# Fitting a nanobody to superoxide reductase

Our target is superoxide reductase, and our starting design is a nanobody of 122 residues.

Target sequence: MDFTTLMKSPEAEGKEKHVPVIERGSGHGGTHDNVVIVTIGKETPHPNTLEHHISWVELYGIKKENDQVIFIGRAEFTPTVTEPTATFKVLEMEQFKALGAVSYCNLHGLWKNTFEL

Starting nanobody: QVQLQESGGGLVQPGGSLTLSCAASGYINKIIIHGWFRQAPGKENEGVAAIIVISQTTTYADSVKGRFTISRDNAKDTVYLRMNSLKPEDTAIYYCASLVFRSSPLGEEEYWGQGTQVTVSS

This is the structural model for those sequences.
């Protein structure tokens, strides 16, 4: 059995196109590290038409203490109007040891990534 | 460790309905997503439906949209697949699966049930 027929990971594509790329942003001046940026199509632009687009992305945190998964937020993207990128200001980011993201392409389904903090 | 047990498979006539259940046990508070998969004889496995546990977001394969509904009872840690308007093409072994984000080392782990047969007789 193969979970990748439902949700794909970075290994399923050679150049990033569907995988949500998770990055830590910095505040003005680069000293406050509570910003998380999630971008789909960063390396290889994804189509952005009514027929083929990235519909949404969800961001999760994994807590240091007990591996509890916390839903951080969701961004929906309007095809032809919004580039598939989202920025989250994360409260108490030090509580997390990792972030996870899931994005959805209306033709190619769910895609996931993780980011170590 | 997560353990998954499917139930509810069986024989049904075309146009009929069936509900599959997947009971999860063990260390379940790390589960991110549950999925239902199916494998017909001589075919590759197909993801049919997914539910993201904490957000309740659902997705479906095009082949089952409008006919199948995935849901989760958080109190019972049980995921359901309600299948309506069944067709002979839906005949398959249906597997429940879950994905857990792992922190050490960072990655994911998959857990699978043993499968339950659904047969849609023509």
């Amino acid at each position: 059995m193969d979970f990748t027929t439902l949700m794909k990971s970075p290994e399923a594509e050679g150049k990033e196109k569907h995988v949500p790329v998770i990055e830590r942003g910095s505040g003005h001046g680069g000293t406050h590290d509570n910003v998380v940026i999630v971008t789909i199509g960063k390396e290889t632009p994804h189509p952005n038409t009514l027929e083929h687009h990235i519909s949404w992305v969800e961001l999760y945190g994994i807590k240091k203490e007990n591996d509890q998964v916390i839903f951080i937020g969701r961004a929906e993207f309007t095809p032809t109007v919004t580039e598939p990128t989202a920025t989250f200001k994360v409260l108490e980011m030090e509580q997390f040891k990792a972030l996870g993201a899931v994005s959805y392409c209306n033709l190619h389904g769910l895609w996931k990534n993780t980011f170590e903090l | 460790q997560v353990q998954l047990q499917e139930s509810g498979g069986g024989l049904v006539q075309p146009g009929g309905s069936l509900t599959l259940s997947c009971a999860a046990s063990g260390y379940i508070n790390k589960i991110i997503i549950h999925g239902w998969f199916r494998q017909a004889p001589g075919k590759e496995n197909e993801g049919v439906a997914a539910i993201i546990v904490i957000s309740q977001t659902t997705t479906y394969a095009d082949s089952v949209k409008g006919r199948f509904t995935i849901s989760r009872d958080n109190a019972k840690d049980t995921v359901y697949l309600r299948m309506n308007s069944l067709k002979p093409e839906d005949t398959a072994i249906y597997y429940c699966a879950s994905l857990v984000f792992r922190s050490s080392p960072l990655g994911e782990e998959e857990y699978w049930g043993q499968g339950t047969q659904v047969t849609v007789s023509s």

All the structures and outcomes we discuss are computed, and none is measured. Numbering runs sequentially along each chain, not by an antibody scheme.

The nanobody sits across the target's N-terminal helix and a set of strands. Its framework and parts of its CDR loops surround the helix residues Phe3 and Leu6. CDR2 lies on the strands, around the target's Trp56, Glu58 and Tyr60, while CDR3 reaches the target's Ile62, Asp67 and Lys112. We compare each variant with the incumbent, the best design so far.

## Ile52→Phe and Arg102→Tyr

Modelled with the target, the variant carrying Ile52→Phe and Arg102→Tyr is seemingly a stronger binder, and it becomes the incumbent. In CDR2, Ile52 rests on the target's Trp56, Tyr60 and Val102; phenylalanine trades Tyr60 for Leu110. An aromatic ring plausibly suits this hydrophobic patch. In CDR3, neither residue at 102 makes steady contact. This variant alone cannot divide the credit.

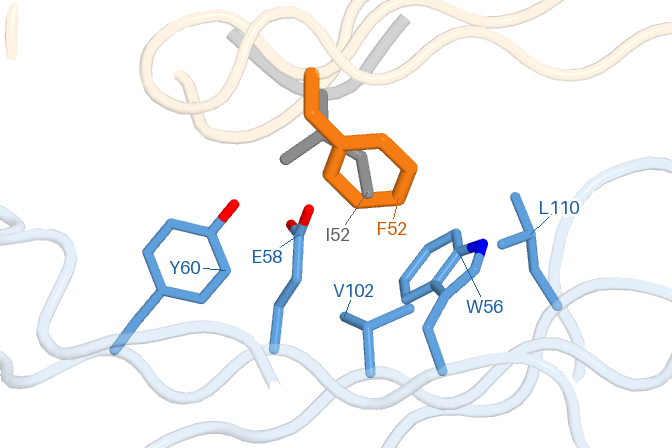
Ile52→Phe, with the old side chain gray, the new one orange, and target residues including Trp56, Val102 and Leu110 blue. Only one of the repeated predictions is pictured each time, with dashes for its possible hydrogen bonds; the discussion ignores those that don't recur across predictions.

## Ser55→Ala

In silico, Ser55→Ala lowers affinity relative to the incumbent. This CDR2 serine hydrogen-bonds to the target's Glu58 and lies against its Phe71. Alanine keeps the packing but has no hydroxyl, so the glutamate's loss of a partner is the likely cost.

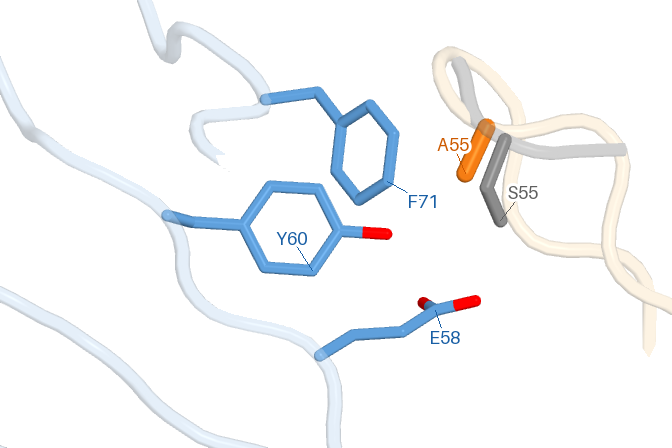
Ser55→Ala beside the target's Glu58, Tyr60 and Phe71.

## Phe101→Leu

With Phe101→Leu, the predicted hold on the target is about the same, and we keep phenylalanine. The CDR3 ring touches the target's Ile62 and Gly100, whereas leucine touches only Ile62. A smaller hydrophobic side chain apparently suffices in this design.

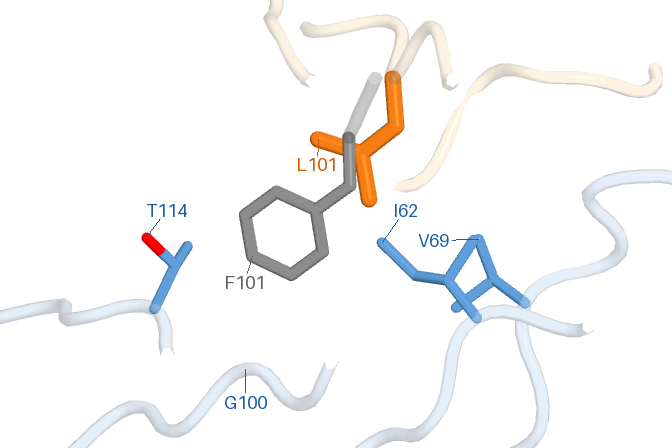
Phe101→Leu with the target's Ile62, Val69, Gly100 and Thr114.

## Ala97→Val

Ala97→Val seems to hurt predicted binding badly. At the base of CDR3, alanine sits against the target's Phe3; valine meets Leu6 instead. The binder's Asn45 and Gly47 lose their hydrogen bonds to the target's Thr5, and its Ala50 leaves Leu6. We can infer a tight space, where a branched side chain unseats the helix.

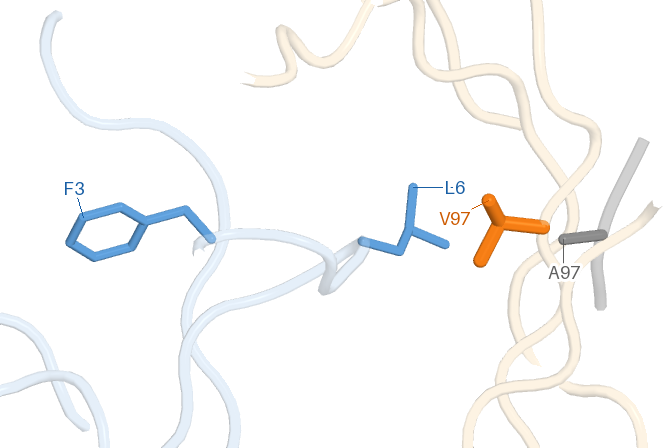
Ala97→Val next to the target's Phe3 and Leu6.

## Leu106→Gln

The Leu106→Gln variant models as a stronger binder and becomes the incumbent. In CDR3, leucine lies on the target's Ala98, Thr114, Phe115 and Glu116, yet glutamine makes no steady contact. Elsewhere, the binder's Asn29 gains a backbone-to-backbone hydrogen bond with the target's Val69, while its Ser103 leaves the target's Lys97. Perhaps releasing the loop lets the binder settle better, but local contacts do not explain the gain.

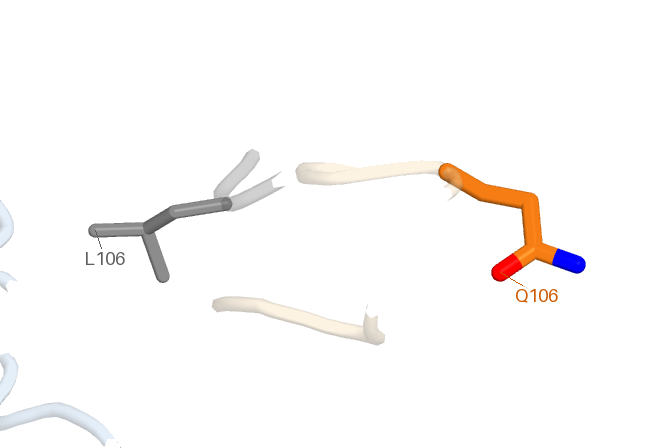
Leu106→Gln, with the old binder laid onto the new pose and no target residue close enough to draw.

## Ile54→Lys

Computed affinity improves with Ile54→Lys, so we carry it forward. The CDR2 isoleucine touches the target's Val69, Ile70 and Phe71. Lysine keeps only Val69, and the binder's Phe52 picks up the target's Met7. A flexible side chain may let its neighbours adjust; we see no salt bridge to credit.

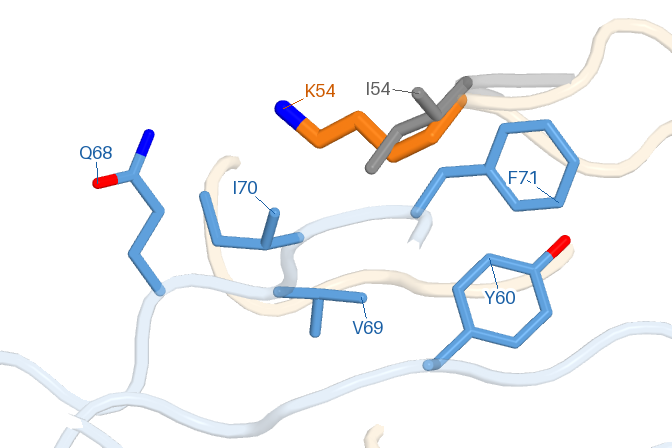
Ile54→Lys near the target's Val69, Ile70 and Phe71.

## Tyr102→Arg

Reverting Tyr102→Arg weakens the predicted hold. In the incumbent, this tyrosine now lies against the target's Ile62, Lys97, Ala98 and Glu116, and hydrogen-bonds to Glu116. Arginine only grazes the target's Thr114. So tyrosine matters in its own right here, probably by offering both a flat ring and a hydroxyl.

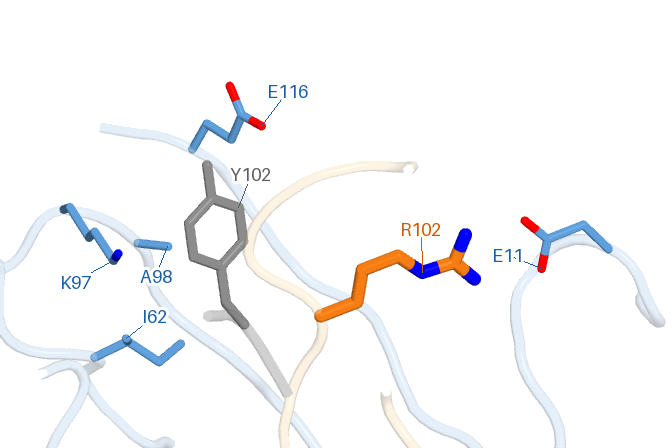
Tyr102→Arg with target residues including Ile62, Lys97, Ala98 and Glu116.

## Phe52→Tyr and Thr59→Ser

Together, Phe52→Tyr and Thr59→Ser seem to damage predicted binding severely. In the incumbent's CDR2, Phe52 contacts the target's Met7, Val102 and Leu110, and Thr59 its Tyr104 and Leu110. The variant cannot be placed reliably, so we have no new contacts to read. Burying tyrosine's hydroxyl could be costly, but the pair does not establish that.

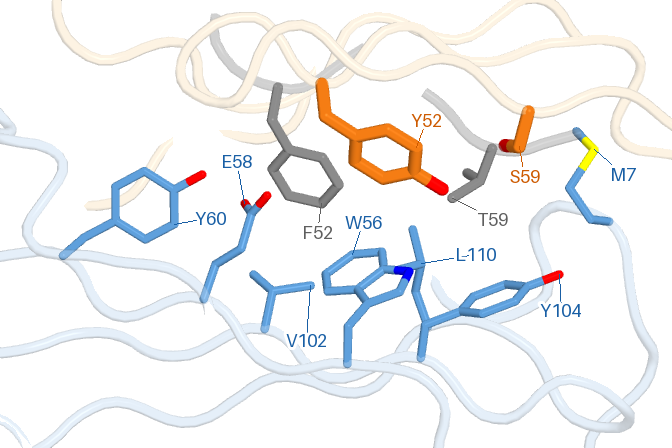
Phe52→Tyr and Thr59→Ser with target residues including Met7, Val102, Tyr104 and Leu110.

## Phe52→Ile

Modelled in the complex, the Phe52→Ile variant appears a weaker binder. Isoleucine returns to the target's Trp56, Tyr60 and Val102, giving up Met7 and Leu110. This isolates the value of phenylalanine, whose reach probably ties the target's N-terminal segment to its strands.

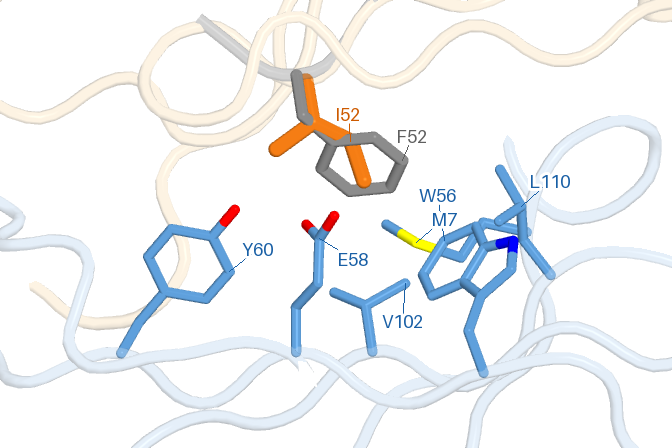
Phe52→Ile among target residues including Met7, Trp56, Tyr60 and Leu110.

## Lys30→Arg and Ala97→Val

In silico, affinity falls sharply with Lys30→Arg and Ala97→Val. In CDR1, arginine touches the target's Asp67 just as lysine does. Val97 again loses the target's Phe3 and only brushes Leu6. Valine is the likelier cause, given its earlier result alone, and arginine's own effect remains unknown.

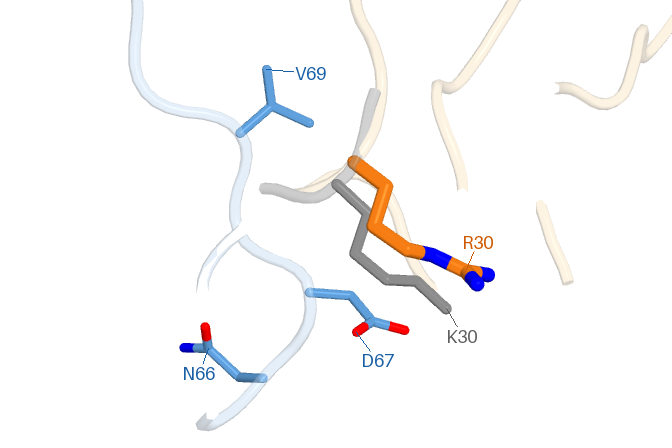
Lys30→Arg near the target's Asn66, Asp67 and Val69.

## Ile32→Glu and Glu110→Gln

With Ile32→Glu and Glu110→Gln, the modelled hold is weaker. In CDR1, Glu32 keeps isoleucine's contact with the target's Tyr60 and adds Val69; in CDR3, residue 110 stays on the target's Phe3. The binder's Asn29 loses its backbone bond. A charge against nonpolar side chains may be unfavorable, though we cannot separate the edits.

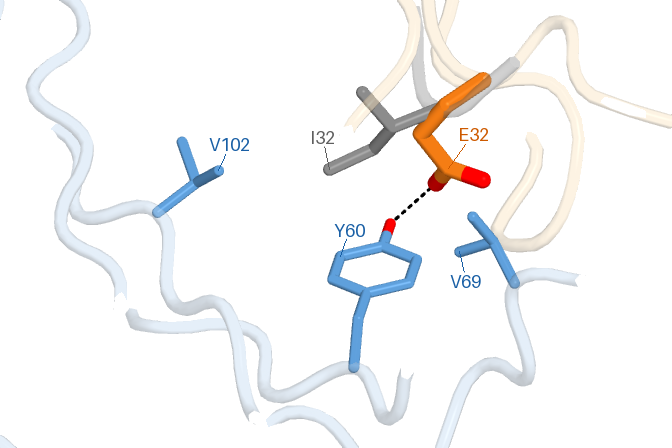
Ile32→Glu with the target's Tyr60, Val69 and Val102.

## Ser104→Asp

Ser104→Asp seems to hurt predicted binding. This CDR3 serine hydrogen-bonds to the target's Lys97 and, through its backbone, to Asp67. Aspartate makes no steady contact, and the binder also loses the Ser103 bond to Asp67 and the Glu108 salt bridge to the target's Lys112. Repulsion from Asp67 may displace the loop.

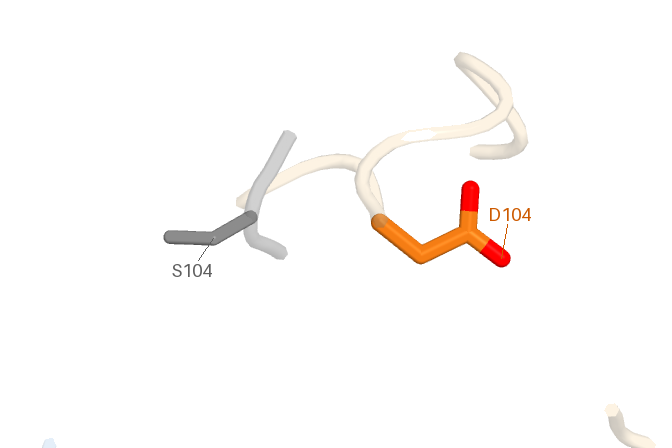
Ser104→Asp, with the old binder superimposed on the new pose and no target residue near enough to show.

## Thr57→Ser and Ser103→Gly

The variant with Thr57→Ser and Ser103→Gly is seemingly a weaker binder when modelled. In CDR2, Ser57 preserves the hydrogen bonds to the target's Glu58 and Arg74 but, lacking threonine's methyl, leaves Trp56. In CDR3, Gly103 gives up the bond to the target's Asp67 and hardly reaches Ala98. Either loss could matter.

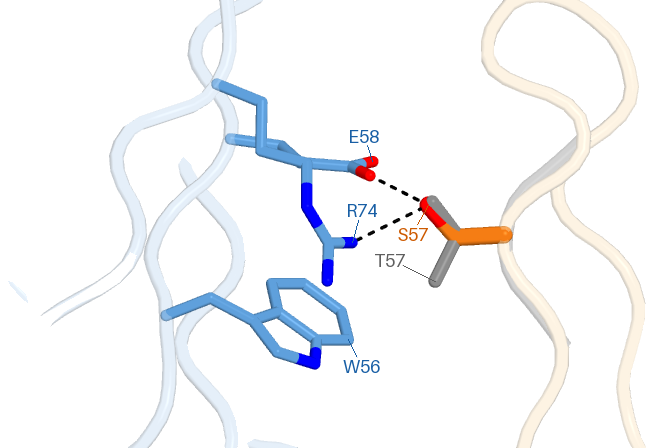
Thr57→Ser beside the target's Trp56, Glu58 and Arg74.

## Ala50→Ile

Computed affinity drops steeply with Ala50→Ile. This CDR2 alanine rests on the target's Leu6. Isoleucine contacts the target's Leu110 instead, and the framework's Asn45 lets go of the target's Asp2. As at binder position 97, extra bulk seems to disturb the seating of the helix.

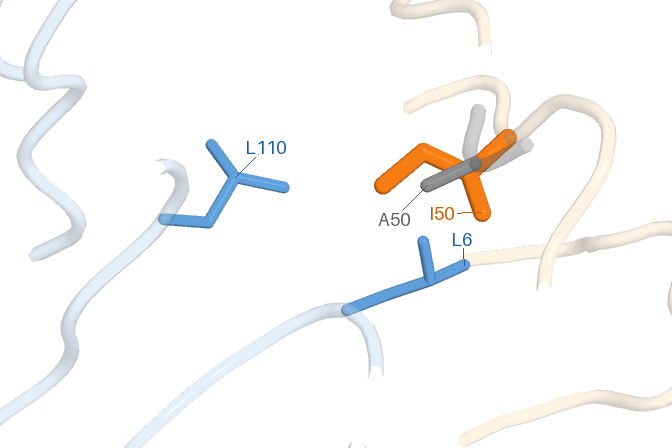
Ala50→Ile with the target's Leu6 and Leu110.

## Thr59→Ala

Thr59→Ala leaves the predicted hold essentially unchanged, and the incumbent stays. Alanine keeps the contact with the target's Leu110 and loses Tyr104, which suggests that touching this tyrosine adds little.

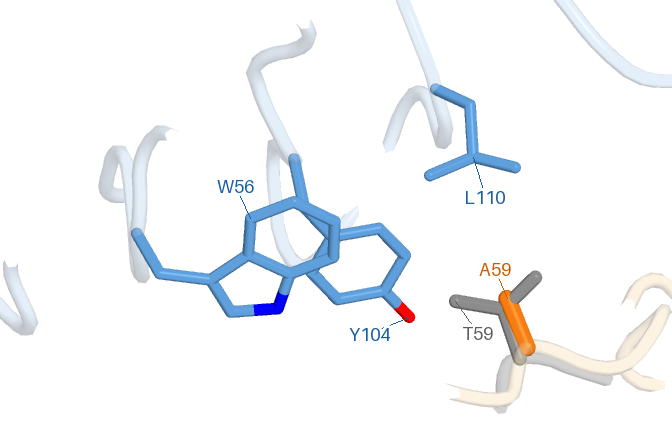
Thr59→Ala near the target's Trp56, Tyr104 and Leu110.

## Ile33→Phe

Ile33→Phe seems to harm predicted binding greatly. The CDR1 isoleucine contacts the target's Phe3 and Met7, and phenylalanine adds Leu6. But the binder's Lys54 leaves the target's Val69, and its Phe101 leaves Lys112. The ring may wedge the surfaces apart, so added contact need not mean a better fit.

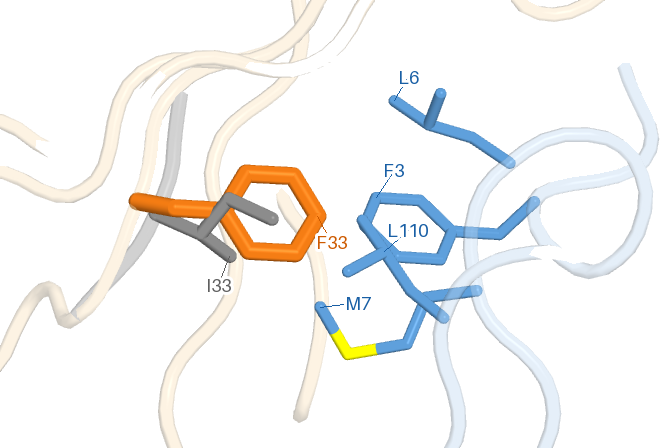
Ile33→Phe with the target's Phe3, Leu6, Met7 and Leu110.

## Thr59→Ser

Modelled with the target, the Thr59→Ser variant seems no different as a binder, so threonine stays. Like alanine, serine keeps the target's Leu110 and loses Tyr104. That tolerance points to Phe52→Tyr as the likely trouble in the earlier pair.

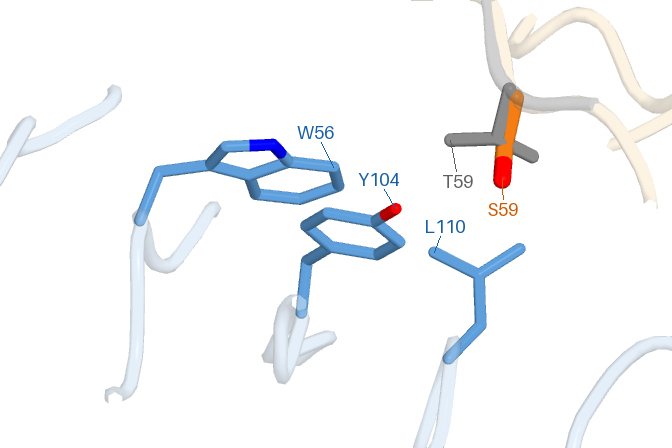
Thr59→Ser beside the target's Trp56, Tyr104 and Leu110.

## Phe101→Gln

In silico, Phe101→Gln reduces affinity dramatically. The ring now spans the target's Tyr60, Ile62, Gly100, Val102, Lys112 and Thr114. Glutamine reaches only Ile62 and Val69, and the binder's Asn29 loses its backbone bond. Since leucine is tolerated in an earlier incumbent, hydrophobic character probably matters more than aromaticity.

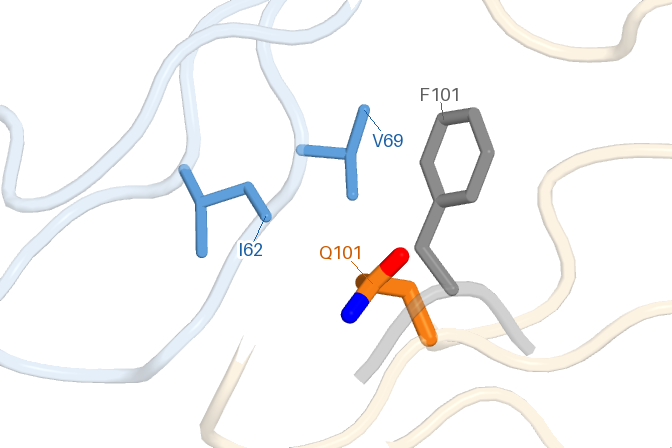
Phe101→Gln near the target's Ile62 and Val69, with the old binder laid onto the new pose.

## Ile33→Ala and Phe52→Leu

With Ile33→Ala and Phe52→Leu, the predicted hold weakens. Ala33 scarcely reaches the target's Phe3 and Met7. Leu52 keeps the target's Val102 and gains Trp56, but loses Met7 and Leu110. Both edits remove hydrophobic bulk near Met7, a plausible cost that we cannot assign to either alone.

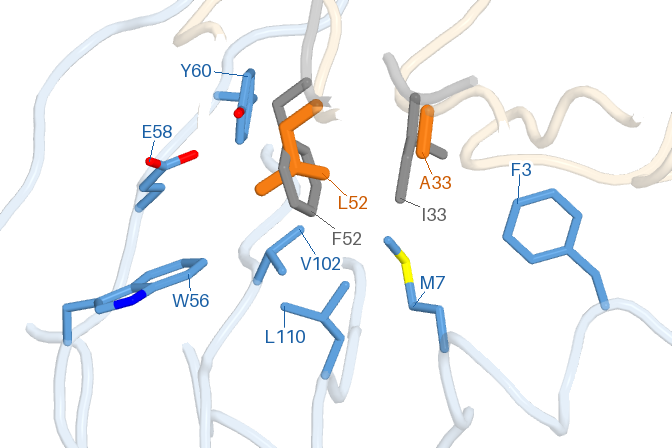
Ile33→Ala and Phe52→Leu with target residues including Phe3, Met7, Val102 and Leu110.

## What this target wants

The best design carries Ile52→Phe, Ile54→Lys, Arg102→Tyr and Leu106→Gln. It is predicted to bind far better than the start, with a confidently modelled interface.

Final nanobody: QVQLQESGGGLVQPGGSLTLSCAASGYINKIIIHGWFRQAPGKENEGVAAIFVKSQTTTYADSVKGRFTISRDNAKDTVYLRMNSLKPEDTAIYYCASLVFYSSPQGEEEYWGQGTQVTVSS

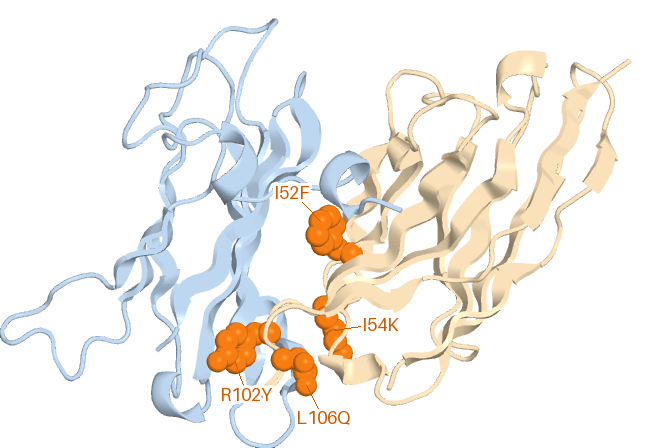
The whole final complex, with the target pale blue, the binder pale orange, and side chains that differ from the start as orange spheres.

Around the target's Phe3, Leu6 and Met7, the predictions favor a close fit: alanine at binder positions 50 and 97, and isoleucine at 33. Every enlargement tried at these positions is costly.

On the strands, they favor phenylalanine at binder position 52, reaching the target's Met7, Val102 and Leu110, a hydrophobic residue at 101 over the target's Ile62, and tyrosine at 102 beside its Glu116.

They also favor small hydroxyl side chains at the polar sites: the binder's Ser55 for the target's Glu58, and Ser104 for its Lys97 and Asp67. Thr57 and Ser103 look useful too, though they are changed only together. Lysine at binder position 54 and glutamine at 106 are preferred for less clear reasons, and 59 tolerates smaller residues.

The predictions argue against crowding the helix, putting an acid at binder position 104, or bringing polar groups into the hydrophobic sites at 101 and, probably, 52.